Scientist: The target is a limonene-1,2-epoxide hydrolase domain-containing protein from Mycobacteriales.

Target sequence: MTSQNPADLVRHFLTALARGDVDAALADVNDDIVYTNVSLPTVRGMRRFAPVMRKLNSPGIGFDVEFLSVAADGVVVLTERLDELRAGPLKIRFWVCGRFEVRDGQIVVWRDYFDFFDCTKGFARAVVGVVVPGLNRSFHGVG

Starting minibinder: SNREIFRELVELFAMMLANLREQGGSVLKAAEDLVVEDARFEGLSEEDIQAWLESEEFAGIDYAGDPLLVAEALVRLVNEASGGWFN

Here is the predicted structure of the unmutated complex.
Amino acid sequence: MTSQNPADLVRHFLTALARGDVDAALADVNDDIVYTNVSLPTVRGMRRFAPVMRKLNSPGIGFDVEFLSVAADGVVVLTERLDELRAGPLKIRFWVCGRFEVRDGQIVVWRDYFDFFDCTKGFARAVVGVVVPGLNRSFHGVG
Amino acid sequence: SNREIFRELVELFAMMLANLREQGGSVLKAAEDLVVEDARFEGLSEEDIQAWLESEEFAGIDYAGDPLLVAEALVRLVNEASGGWFN
């Protein structure tokens, strides 16, 4: 159990996913998790949720996140993020607004809103970024 | 495996292209919007995107064709540009 502050827990959860520490991320999640990407079918329960998260740690696949805004209202956490999905050399970036519910120190609801056309723009950028030199810099800077 | 990722990307891209087409959009329009509106993609210049859109490799793809074939052509272009990462 990492944080009792709902916003901090959500940041910890997504940051753990981004660094590939899926076990740490899943420790923040309730067994009865309700996970929705709005235009897709809802995933319910840890049994179906965990494999999705573990795929993000597969060889050649990755996830990253930049938090633009985070606000909490009781158990509800609202995030505005720039998410990155990596698939080999492709870095697909898109804006996401997400709603989380945190109860008893665990995430019980995660619902992401994103526009399908915006994701298509992110894909187009990802393709250009591979074929145009210098474009595909690290999401968080290289250091 | 990297070959499995190639296949999954082609399938994902084909689905996205089919949905985009049903909504009256296109990859070319999406790429043009990047040039005009999207500060999160800083590092793209209008000249670089336009040069890519006009390149023989990109412009030679039949975007009106079967979404699966379009997706495969795009991922093959990425594969070549990345030194055969998916091979």
């Amino acid at each position: 159990m990492t944080s009792q502050n709902p916003a901090d827990l959500v940041r910890h959860f997504l940051t753990a996913l981004a660094r590939g520490d899926v076990d740490a991320a899943l420790a923040d999640v309730n067994d009865d998790i309700v996970y929705t990407n709005v235009s897709l079918p809802t995933v319910r329960g840890m049994r179906r949720f965990a494999p999705v998260m573990r795929k993000l740690n597969s060889p050649g696949i990755g996830f990253d996140v930049e938090f633009l805004s985070v606000a909490a209202d009781g158990v509800v956490v609202l995030t505005e993020r720039l998410d990155e999905l990596r698939a080999g050399p492709l870095k697909i970036r898109f804006w996401v607004c997400g709603r989380f519910e945190v109860r008893d120190g665990q995430i019980v609801v995660w619902r992401d809103y994103f526009d399908f056309f915006d994701c298509t723009k992110g894909f187009a950028r990802a393709v250009v970024g591979v074929v145009v030199p210098g474009l595909n810099r690290s999401f968080h800077g290289v250091g | 495996s990297n070959r499995e990722i190639f296949r999954e990307l082609v399938e994902l891209f084909a689905m996205m292209l089919a949905n985009l087409r049903e909504q009256g959009g296109s990859v070319l329009k999406a790429a043009e919007d990047l040039v005009v509106e999207d500060a999160r993609f800083e590092g793209l210049s209008e000249e670089d995107i336009q040069a890519w859109l006009e390149s023989e490799e990109f412009a030679g793809i039949d975007y009106a064709g079967d979404p699966l074939l379009v997706a495969e052509a795009l991922v093959r272009l990425v594969n070549e540009a990345s030194g055969g990462w998916f091979n």

None of these binders has been made or assayed, so all structures and binding effects are predictions.

What does W85S do to the binder?

Colleague: It is inferior by the score. Trp85, in a binder loop, rests against the target's Gly60, Gly88 and Pro89, whereas the serine variant has no reliable pose. Serine is probably too small to cover that surface.

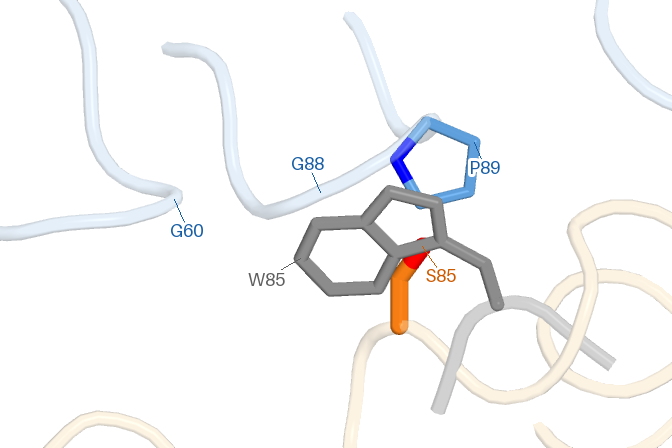
W85S beside target Gly60, Gly88 and Pro89, with the old side chain gray, the new one orange and target residues blue. Dashes in these pictures mark polar contacts in a single prediction; only those that persist from model to model count as bonds in the text.

Scientist: And L44I?

Colleague: The score is about level, so the parent stays. The binder's loop leucine packs against target Leu135, while isoleucine only grazes Val132 and Leu135, apparently at little cost.

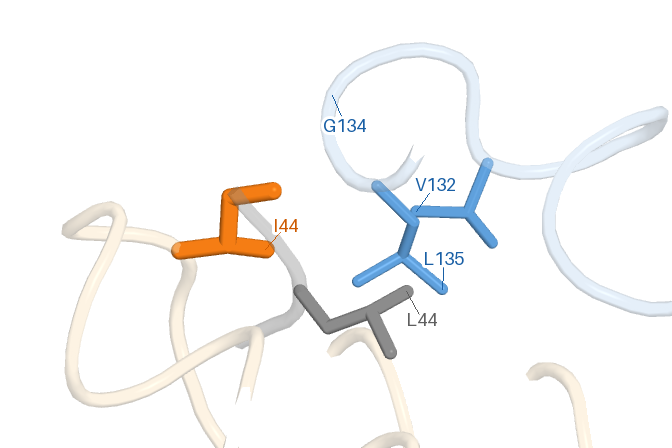
L44I near target Val132, Gly134 and Leu135, with the old binder overlaid on the new pose.

Scientist: What about N19L, K29N, D33Q and S82D together?

Colleague: That variant is far inferior by the score and cannot be placed reliably. In the parent, Asn19 meets target Phe116 and Ser82 meets target Pro89, while the other two make little contact. A charge against proline may be costly, but no substitution is isolated.

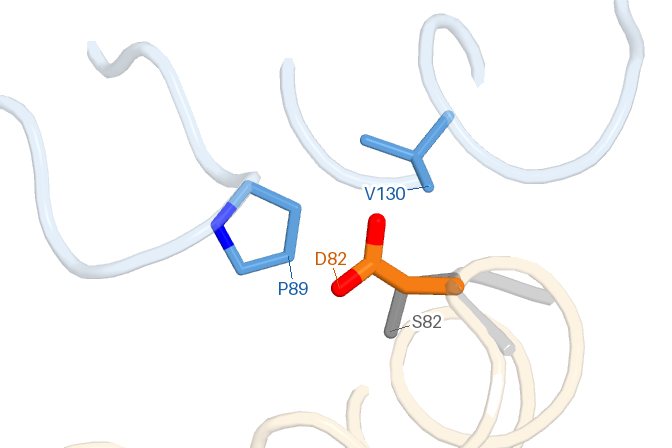
S82D near target Pro89 and Val130.

Scientist: How does A39G fare?

Colleague: It is superior by the score and becomes the parent. Neither residue at this helix 2 position holds a steady contact, but binder Asp38, Phe41 and Glu42 gain target Trp95, Arg93 and Arg137, respectively, while binder Met16 loses some packing. Glycine's flexibility may let its neighbours settle differently.

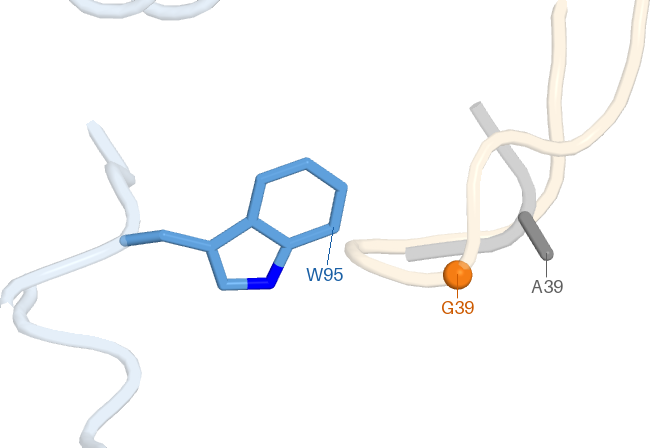
A39G with target Trp95.

Scientist: What of F13M, D38M, F41R and W52F?

Colleague: By the score, the set is inferior. The pose shifts, and binder position 41 trades packing on target Leu82 and Arg93 for a place near Arg125. Repulsion between the arginines is plausible, though the other substitutions may contribute.

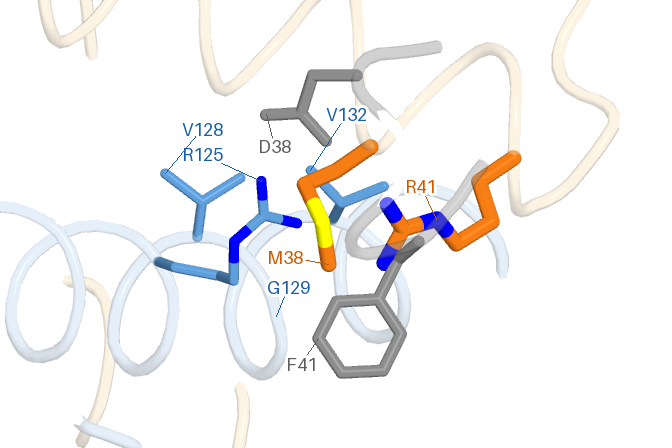
F41R and D38M near target Arg125, Val128 and Val132, with the old binder overlaid on the new pose.

Scientist: And A31M, G39S, F41L and V75L?

Colleague: This variant is superior by the score, and all four carry forward. Binder Met31 reaches target Ala124, and position 41 moves to target Arg125 and Leu135. Binder Ser39 and Leu75 make little or no contact, but Leu9, Leu12 and Met16 of helix 1 gain target Phe123. The added hydrophobic packing may explain the result, but the credit belongs to the group.

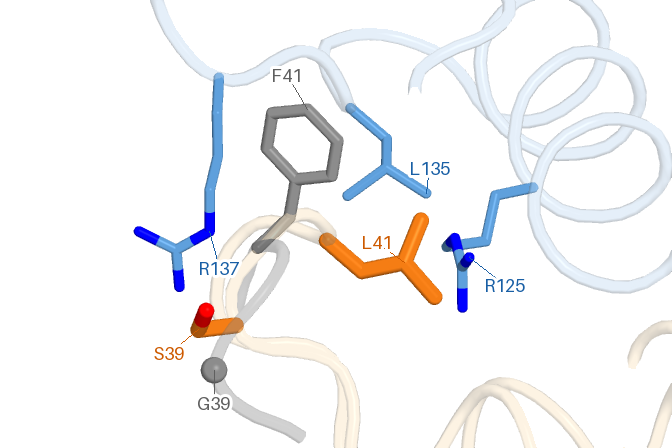
F41L and G39S near target Arg125, Leu135 and Arg137, with the old binder overlaid on the new pose.

Scientist: What happens with E8D?

Colleague: It roughly ties with the parent and is not kept. The shorter side chain in helix 1 loses a salt bridge to target Lys55, which suggests that bridge is dispensable.

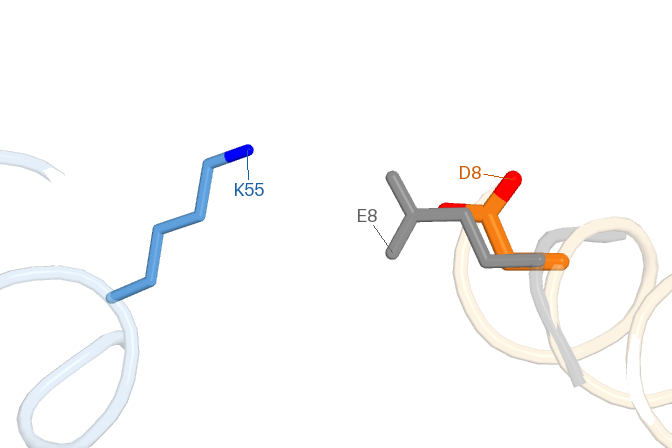
E8D with target Lys55.

Scientist: And S39D?

Colleague: The score hardly moves, so serine stays. Neither side chain steadily touches the target, which may be why the charge matters little.

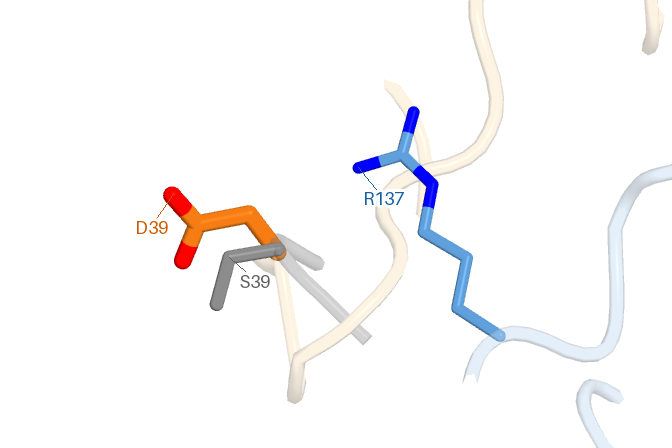
S39D with target Arg137.

Scientist: How about W85Q?

Colleague: Glutamine is inferior by the score. It keeps target Pro89 but loses Gly60 and Gly88, and new helix 1 contacts do not compensate. As with serine, the likely loss is a broad ring lying against exposed glycine backbone.

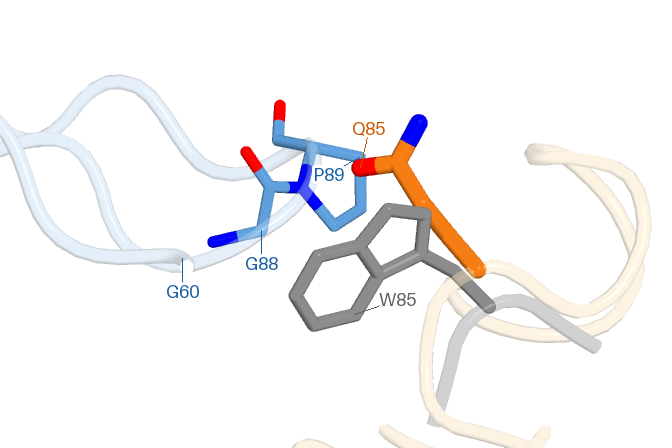
W85Q beside target Gly60, Gly88 and Pro89.

Scientist: What does S39G do?

Colleague: It is superior by the score, making it the new parent. Gly39 only brushes target Leu135, but binder Phe13 gains target Ala124 and Val127, and binder Met15 gains target Phe116, while some other contacts go. Glycine outranks both alanine and serine here, perhaps through backbone freedom or simply by leaving room.

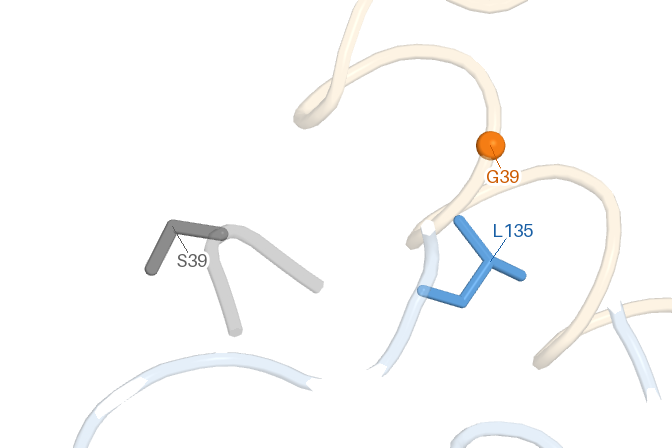
S39G near target Leu135, with the old binder overlaid on the new pose.

Scientist: And M15F?

Colleague: The variant is inferior by the score. Either residue packs on target Phe116, but binder Phe13 and Leu34 lose target Ala124, and binder Val35 loses target Val128. Despite gains elsewhere, the rigid ring may disturb how helices 1 and 2 sit.

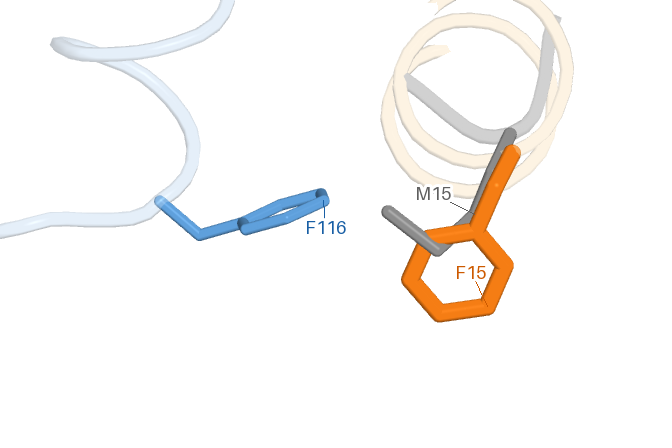
M15F beside target Phe116.

Scientist: What about E37R, L41F, W85K and F86Y?

Colleague: Together they are far inferior by the score. Binder Arg37 loses glutamate's salt bridge to target Arg125, and Lys85 retains only target Pro89. The pose shifts, bringing binder Asp38 near the like-charged target Asp118. These changes seem to outweigh a hydrogen bond from Tyr86 to the backbone of target Ala87.

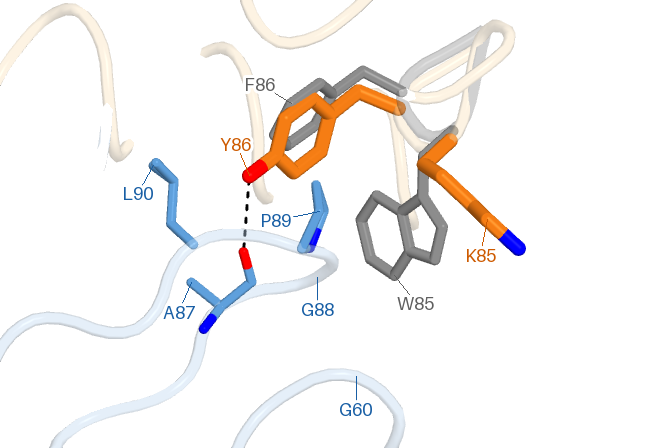
F86Y and W85K near target Gly60, Ala87, Gly88 and Pro89.

Scientist: How does L20Y compare?

Colleague: It is about even by the score, so leucine stays. Tyrosine in helix 1 packs on target Phe117 and Thr120, where leucine only skims Phe117. However, binder Glu37 loses its salt bridge and some other packing goes, so the effects may cancel.

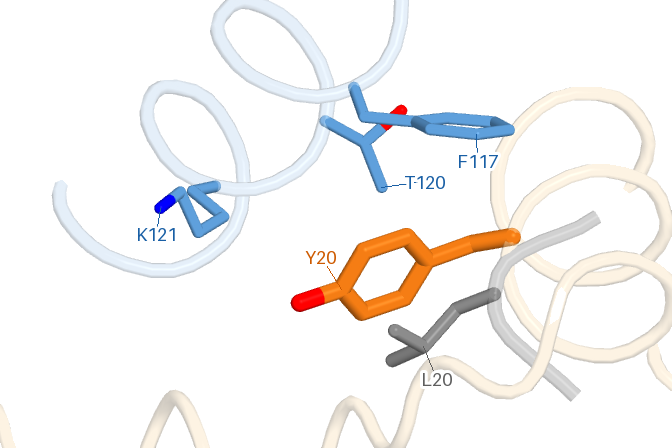
L20Y near target Phe117, Thr120 and Lys121.

Scientist: And L9I, L12A, L34Q and E42V?

Colleague: By the score, that is far inferior. Binder Ala12 no longer reaches target Phe123, Gln34 gives up target Lys121 and Ala124 for Val128, and the binder's Glu37 bridge disappears. Positions 9 and 42 keep their partners. Reduced hydrophobic coverage of the target helix is a plausible cause.

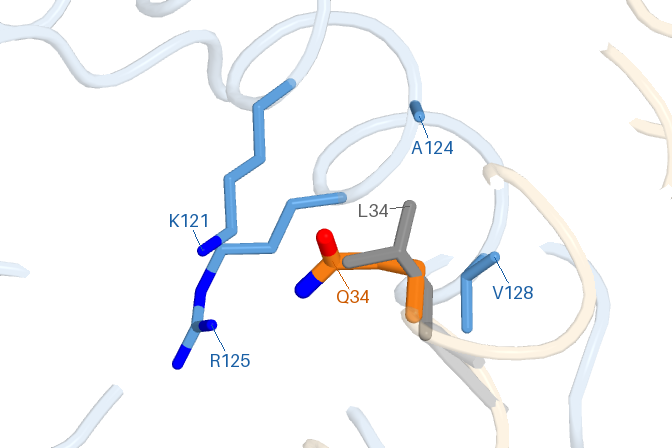
L34Q among target Lys121, Ala124, Arg125 and Val128.

Scientist: What of F13L, N19L, D38E and A81I?

Colleague: This combination is also far inferior by the score. Binder Leu13 keeps only target Phe123, and Glu38 bridges to target Arg125 but no longer Arg137. Leu19 still meets target Phe116, while Ile81 adds target Gly134 and Leu135 as nearby contacts rearrange. The lost bridge or the added bulk could be responsible.

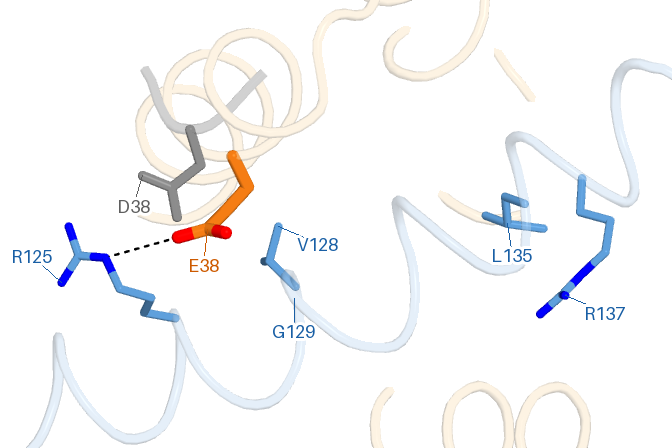
D38E near target Arg125, Val128 and Arg137.

Scientist: And F13L alone?

Colleague: The score is essentially unchanged, and the parent stays. Losing target Ala124 and Val127 seems tolerable with Phe123 still covered, so this substitution alone does not explain the previous drop.

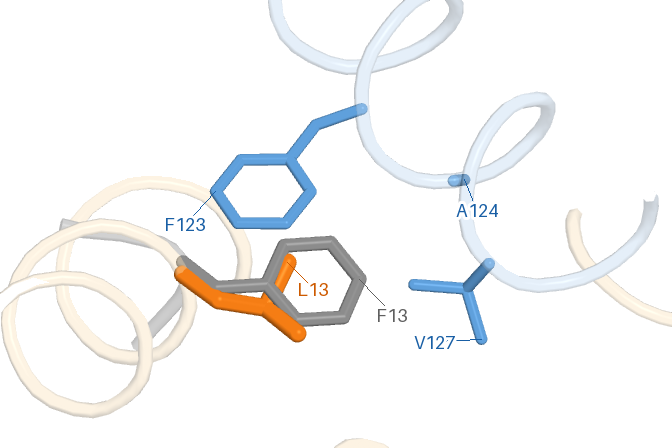
F13L beside target Phe123, Ala124 and Val127.

Scientist: How about L9Y, E37S, D38L and L74D?

Colleague: The result is far inferior by the score. Binder Tyr9 adds target Leu90 and Ile92, but the salt bridges from binder positions 37 and 38 vanish. In helix 5, Asp74 puts a charge against target Val127, where shedding water is probably costly. The individual effects cannot be separated.

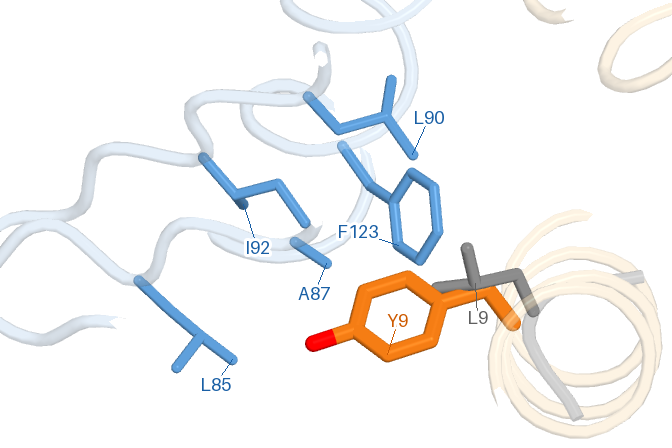
L9Y near target Ala87, Leu90, Ile92 and Phe123.

Scientist: Which design is best overall?

Colleague: The one carrying A31M, A39G, F41L and V75L, which is far superior to the start by the score. None of those four residues holds a firm target contact in its model, so their benefit may be indirect.

Final sequence: SNREIFRELVELFAMMLANLREQGGSVLKAMEDLVVEDGRLEGLSEEDIQAWLESEEFAGIDYAGDPLLVAEALLRLVNEASGGWFN

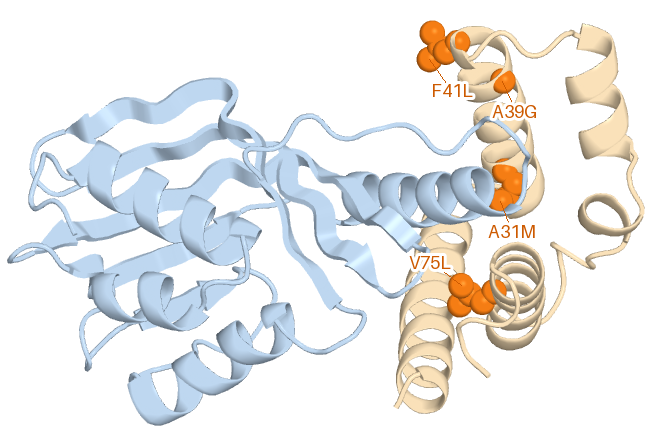
The final complex, with the target pale blue, the binder pale orange and side chains that differ from the start as orange spheres.

Scientist: So what does this target want from a binder?

Colleague: The predictions favor hydrophobic coverage of the target's helical stretch from Phe116 to Val131. Binder Leu9, Leu12, Phe13 and Met16 surround target Phe123, with leucine tolerated at 13, and binder Leu34, Val35, Trp52, Leu74, Leu77 and Val78 extend that surface. They also favor acidic binder residues at 37 and 38 facing target Arg125, with Asp38 reaching Arg137, though that evidence comes from combined substitutions.

The clearest preferences are tryptophan at binder position 85, against the target's glycine and proline loops, and glycine at 39. The predictions argue against small or polar replacements at 85 and phenylalanine at 15. Less certainly, they disfavor positive charge near target Arg125 and aspartate against target Pro89 or Val127.